Scientist: The binder covers a mostly nonpolar, loop-rich surface on a metal-sulfur cluster assembly factor from Chloroflexota.

The target sequence is MATKDMVLEALRGVMDPELGLSVVDLGMIREVLISGEQVEVKMVLTAPFCPLADAITEDARQAIEALPGVREAKVTLLDEPWDPAWIKRGA

The starting 66-residue minibinder is PSEEDYIAVLKRYLRWLKRNIKERDPEAAKIVIKLLLRYIRESKHPSPEMREIVKEVYRIIKKLSQ

Predicted complex (target, then binder):
């Protein structure tokens, strides 16, 4: 029941407070995997050694789990470099 | 995180800024500048290489702000 678009819209509420953009607009969301009522999102941090990683990850998990049709959400942090070219300008 | 780790991140973002001066992408440049300044602030003991990177960052910031 949850779709990729619904997941991404929920994640637009999850912000990096220093940068002032959501994890979606920063291009941090690399993959959205939906299997029935389970959702996994693979995410890249804008910088290594980010002290906010746990908080941002937990906010993302909660936002996805609040969606109708989602029973379990998992956020996986990837060990690959963030690329500024991924930043979205669609506003 | 080591000084080499900070230098690698700064060099990557600085290279991106240099590449994108002509494309006039002010929103992405603003974000990358914020990231550069965060790492410069967190790097409290700049080596000679770090100091050169910092000088180049400020040169690019001046150029982008026109």
């Amino acid at each position: 029941m949850a779709t990729k678009d619904m997941v991404l819209e929920a994640l637009r509420g999850v912000m990096d407070p220093e940068l002032g953009l959501s994890v979606v607009d920063l291009g941090m969301i690399r993959e959205v995997l939906i299997s029935g009522e389970q959702v996994e999102v693979k995410m890249v941090l804008t910088a290594p050694f980010c002290p906010l990683a746990d908080a941002i990850t937990e906010d993302a998990r909660q936002a996805i789990e609040a969606l109708p049709g989602v029973r379990e959400a998992k956020v996986t942090l990837l060990d690959e470099p963030w690329d500024p070219a991924w930043i979205k300008r669609g506003a | 995180p080591s000084e080499e780790d900070y230098i690698a991140v700064l060099k990557r973002y600085l290279r991106w800024l240099k590449r994108n001066i002509k494309e006039r992408d002010p929103e992405a440049a603003k974000i990358v500048i914020k990231l550069l300044l965060r790492y410069i602030r967190e790097s409290k003991h700049p080596s000679p290489e770090m100091r050169e990177i910092v000088k180049e960052v400020y040169r690019i910031i001046k150029k982008l702000s026109q």

Colleague: Its first two helices lie across the target's E18 to L21, T46 to F49 and W82 to R89. All structures and binding outcomes here are computed, with nothing measured.

Scientist: The binder's R41, in helix 2, forms a salt bridge with the target's E18. Is the R41→A design a better binder than the starting one?

Colleague: No, they're predicted to be on par. Alanine makes no lasting contact, so that bridge seems dispensable, perhaps because the binder's R38 also pairs with E18.

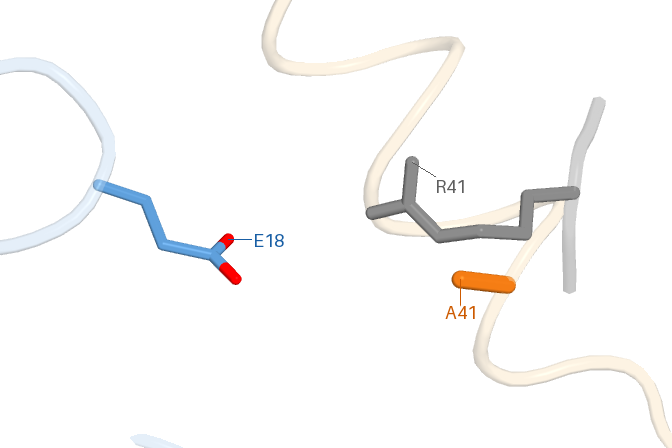
R41→A beside target E18, with the old side chain gray, the new one orange and target residues blue. Only one of the repeated predictions is pictured each time, with dashes for its possible hydrogen bonds; a bond that most other predictions lack is treated as absent in the text.

Scientist: L35, in helix 2, rests against the target's L19, T46 and W82. Would ordering L35→R give me a better binder?

Colleague: No, a worse one is predicted, with no reliable placement on the target. This largely nonpolar patch probably cannot accommodate a charge.

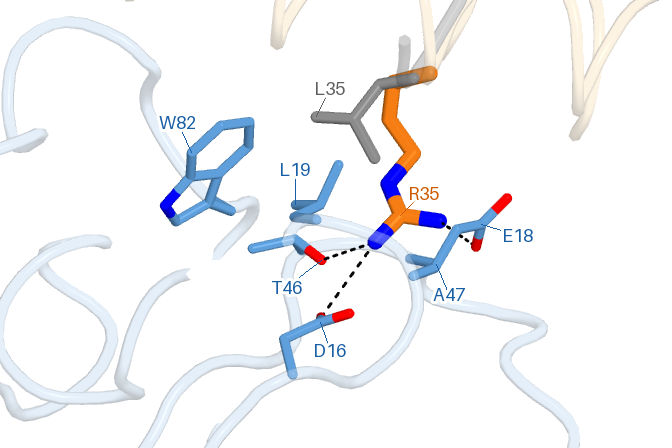
L35→R with target L19, T46 and W82.

Scientist: R38, in helix 2, lies against the target's E18 and pairs with its charge. Would you expect R38→M to help engagement?

Colleague: No, predicted engagement seems unaffected. Methionine still touches E18 without the salt bridge, suggesting the charge is optional.

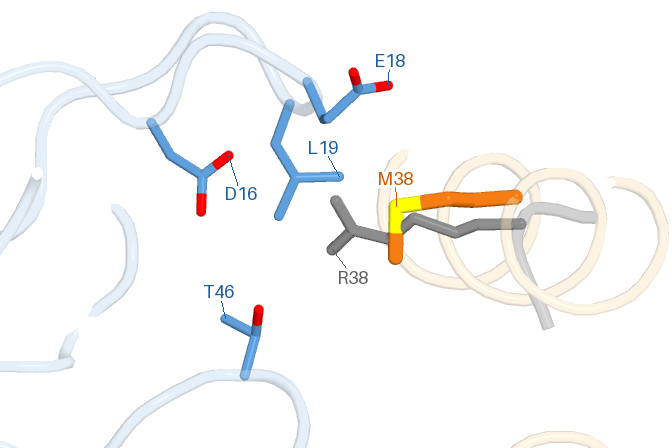
R38→M with target D16, E18, L19 and T46.

Scientist: Back to the leucine against target L19, T46 and W82. What's the likely effect of L35→M?

Colleague: Likely no real change in modelled binding. Methionine keeps those contacts, and the binder's E42 picks up target P51. Unlike arginine, it preserves the nonpolar character this site appears to need.

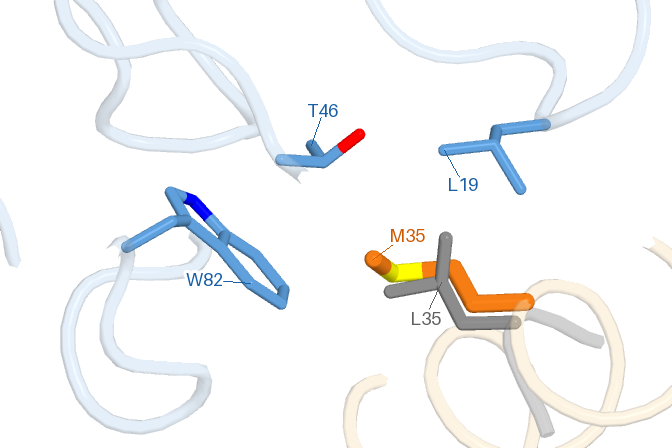
L35→M with target L19, T46 and W82.

Scientist: Y13, in helix 1, hydrogen-bonds to the target's T46 backbone and touches W82 and P84. Does Y13→V make a better binder?

Colleague: No, it's predicted to be poorer, and its position on the target is uncertain. Valine lacks both the ring's reach and the hydroxyl, and either loss could matter.

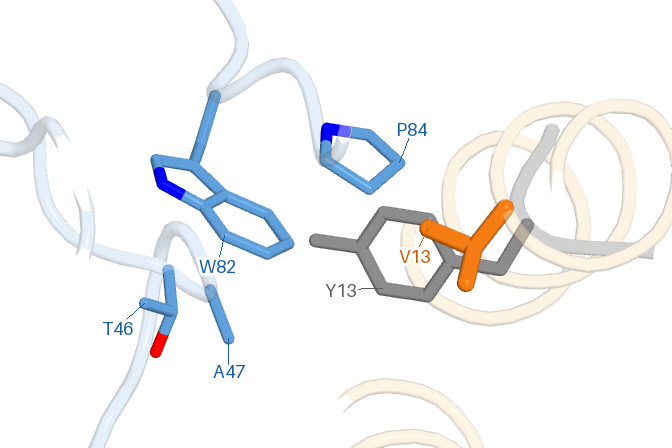
Y13→V with target T46, A47, W82 and P84.

Scientist: I31, in helix 2, nestles among the target's L19, L21 and I87. Would I31→M be a better binder to order?

Colleague: No, a worse one is expected, with no dependable bound arrangement. Both residues are nonpolar, so isoleucine's compact, branched shape may be what fits.

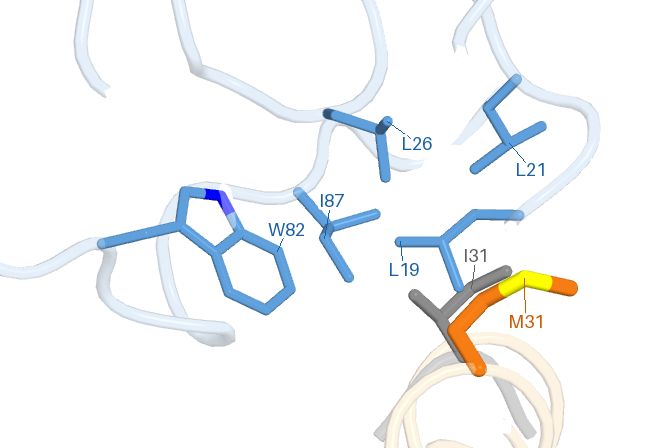
I31→M with target L19, L21, L26, W82 and I87.

Scientist: K34, in helix 2, leans on the target's L19. Should K34→M help engagement?

Colleague: No, it looks unaffected in the prediction. Methionine keeps the contact, which probably relies on lysine's hydrocarbon stem. The parent sequence is still the starting design.

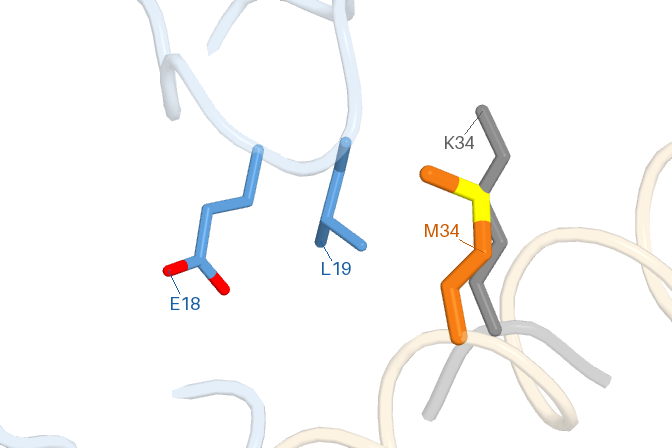
K34→M with target E18 and L19.

Scientist: N20, in helix 1, has no consistent target contact. What's the likely effect of N20→M?

Colleague: A predicted gain in binding, so this becomes the parent sequence. Methionine reaches the target's P84, plausibly adding nonpolar coverage. The binder's W16 also gains target W82, and its R19 forms a salt bridge with D83, while its Y13 loses W82 and its D25 stops resting on R89.

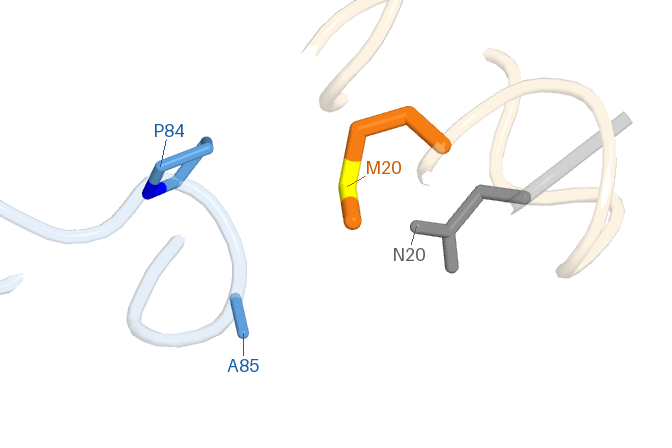
N20→M with target P84 and A85.

Scientist: W16, in helix 1, now touches the target's W82 and P84. Is the W16→Y version a better binder than the parent sequence?

Colleague: Yes, it's predicted to be better, and it carries forward. Tyrosine keeps P84 and hydrogen-bonds to the W82 backbone, while the binder's M20 extends to target A85. The smaller ring may let this stretch settle more snugly.

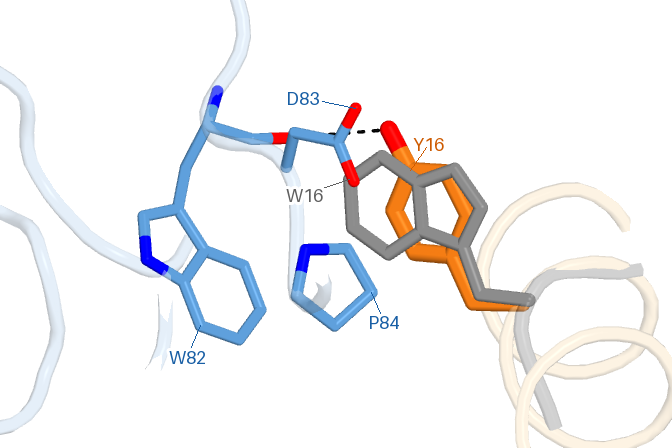
W16→Y with target W82, D83 and P84.

Scientist: R19, in helix 1, has that salt bridge with the target's D83. Would ordering R19→Y give me a better binder?

Colleague: No, a far worse one is predicted. Tyrosine finds no stable partner, the binder's Y16 loses its hydrogen bond, and M20 leaves target P84 and A85, although binder E42 gains P51. The charge pair may hold this whole stretch in place.

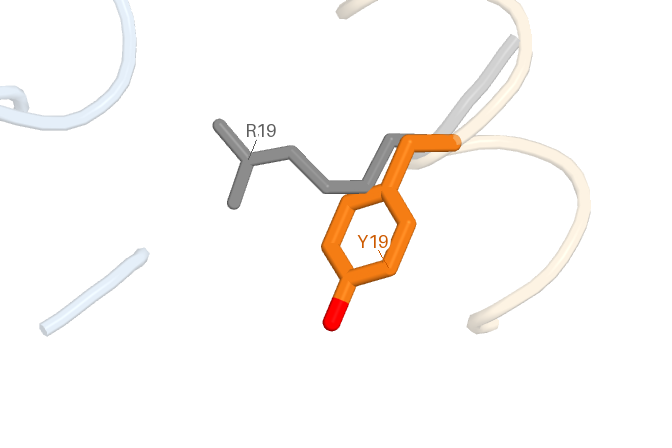
R19→Y, with the old binder laid onto the new pose and no target residue close enough to draw.

Scientist: E52, in helix 3, makes no regular contact with the target. Would you expect E52→R to help?

Colleague: No, modelled engagement is about the same. Arginine finds no partner either, which probably explains why reversing the charge matters little, though the binder's M20 loses target A85.

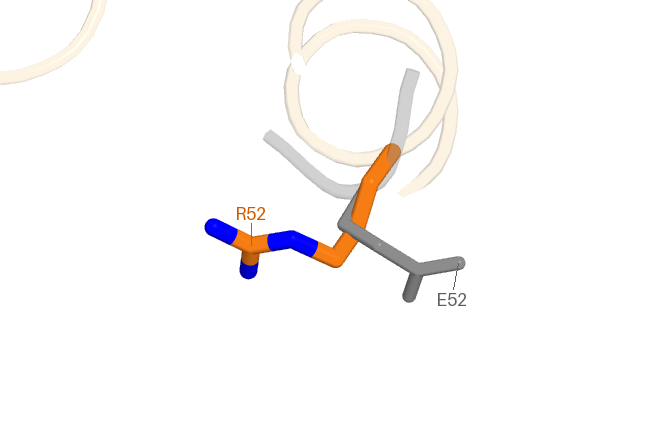
E52→R, with no target residue close enough to draw.

Scientist: The binder's Y16 touches target P84 and hydrogen-bonds to the W82 backbone. What would Y16→M do?

Colleague: Likely no real change in predicted binding, so tyrosine stays. Methionine keeps P84 without the hydrogen bond, and the binder's A28 also meets P84. That bond therefore seems inessential, and relief from tryptophan's bulk may better explain the earlier gain.

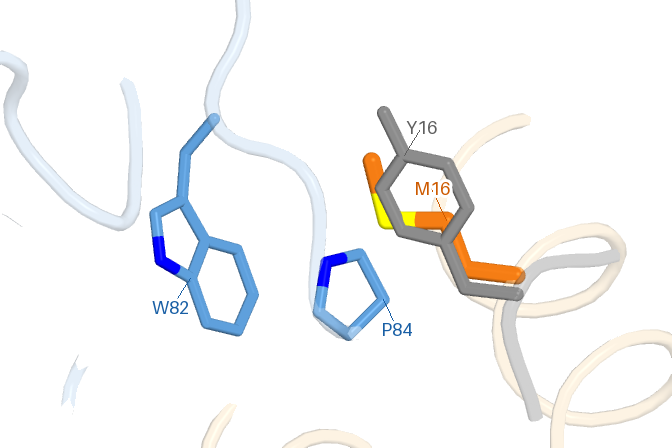
Y16→M with target W82 and P84.

Scientist: Y39, in helix 2, currently touches the target's A47, P48 and F49 and hydrogen-bonds to the P48 backbone. Is Y39→F a better binder?

Colleague: Yes, it's better by prediction and becomes the parent sequence. Phenylalanine retains only A47, while the binder's Y13 gains target P48 and its A28 gains P84. Removing the hydroxyl may let the binder reseat, though the contacts alone don't explain the gain.

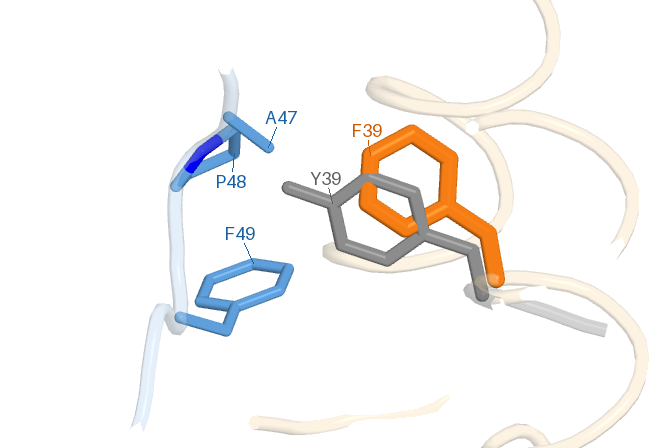
Y39→F with target A47, P48 and F49.

Scientist: R38 still touches the target's E18 and forms its salt bridge. Would ordering R38→K improve on what I have?

Colleague: No, an equivalent binder is expected. Lysine touches E18 but loses the bridge despite its charge, again suggesting that pairing adds little.

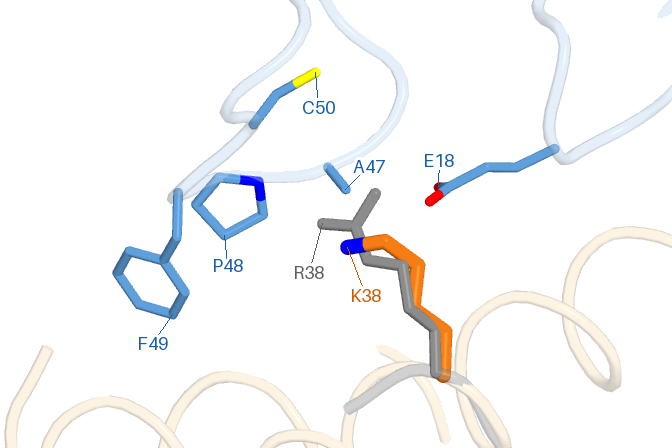
R38→K with target E18 and A47 to C50.

Scientist: The binder's M20 covers target P84 and A85. Would you expect M20→N to help engagement?

Colleague: No, it's predicted to hinder it severely. Asparagine holds no contact, and the binder's Y16 hydrogen bond and R19 salt bridge disappear. Its Y13 shifts from target P48 to P84, and its R38 pairs with target D16. Methionine apparently supports its neighbours as well as making its own contacts.

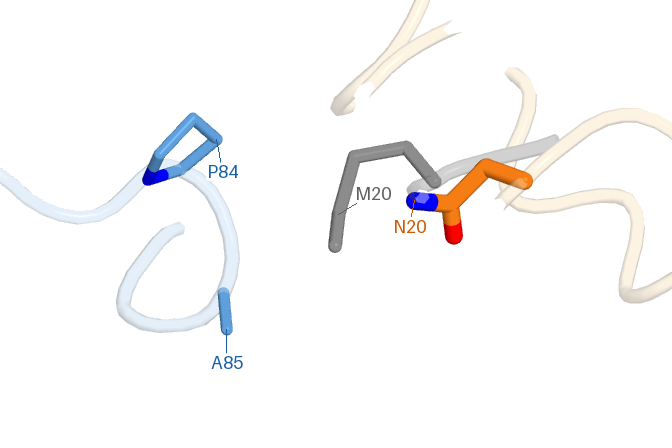
M20→N with target P84 and A85.

Scientist: E27, in helix 2, only grazes the target's R89. What's the likely effect of E27→F?

Colleague: Likely no real change in computed binding. Phenylalanine reaches target L21 and I87, but the binder's A28 loses P84, so the effects may cancel.

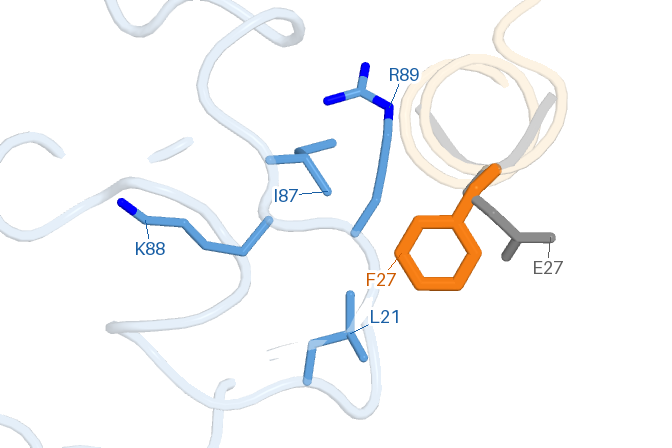
E27→F with target L21, I87, K88 and R89.

Scientist: The binder's Y13 now touches target P48 and W82 and still hydrogen-bonds to the T46 backbone. Is Y13→F better than the parent sequence?

Colleague: No, it's predicted to be far poorer. The ring touches only target A47. The binder's M20 loses A85 and its A28 loses P84, although its R38 gains a bridge to target D16 and its F39 gains F49. Since valine also fares worse, the hydroxyl's bond probably anchors the binder.

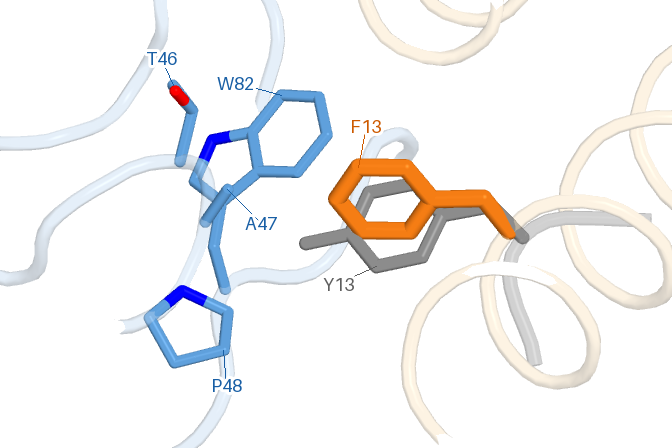
Y13→F with target T46, A47, P48 and W82.

Scientist: Again R38, with its contact and salt bridge to target E18. Would ordering R38→I give me a better binder?

Colleague: No, an equivalent one is predicted. Isoleucine touches E18 without a bridge, as methionine and lysine do, so this position seems tolerant.

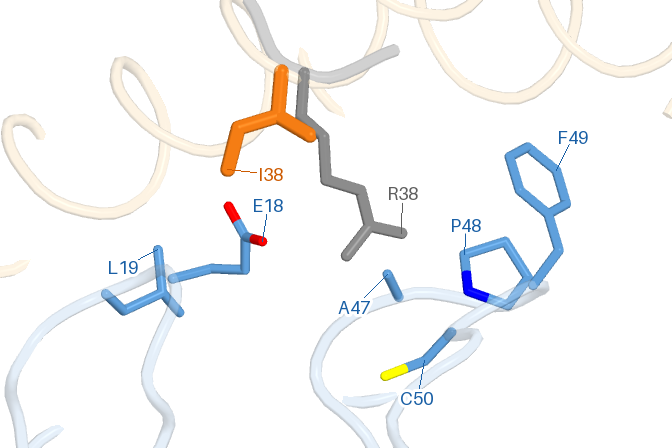
R38→I with target E18, L19 and A47 to C50.

Scientist: Which design is best overall?

Colleague: N20→M + W16→Y + Y39→F, predicted to bind far better than the start, with a confidently modelled interface.

Its sequence is PSEEDYIAVLKRYLRYLKRMIKERDPEAAKIVIKLLLRFIRESKHPSPEMREIVKEVYRIIKKLSQ

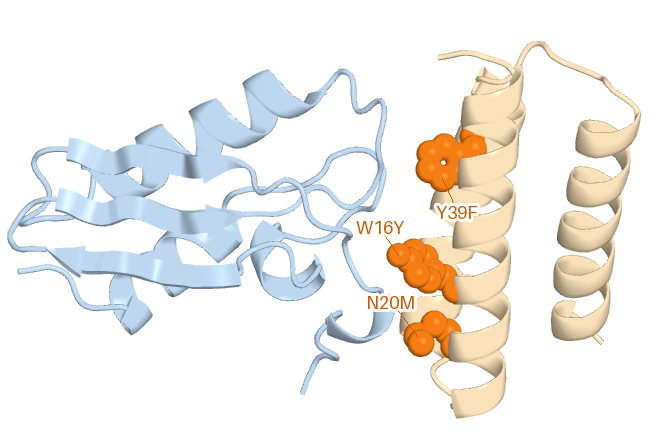
The final complex, with the target pale blue, the binder pale orange and side chains that differ from the start as orange spheres.

Scientist: What does this target want from a binder?

Colleague: The predictions favor nonpolar coverage with selective polar anchors. On helix 1, that means tyrosine at 13 for the target's T46 backbone, tyrosine or methionine at 16 and methionine at 20 around its P84, and arginine at 19 for its D83. On helix 2, they favor isoleucine at 31 and leucine or methionine at 35 against the target's L19 patch, and phenylalanine at 39 by its A47. Binder positions 27, 34, 38, 41 and 52 tolerate the individual mutations tried. The predictions argue against removing the hydroxyl at 13, tyrosine at 19, asparagine at 20, methionine at 31 and arginine at 35.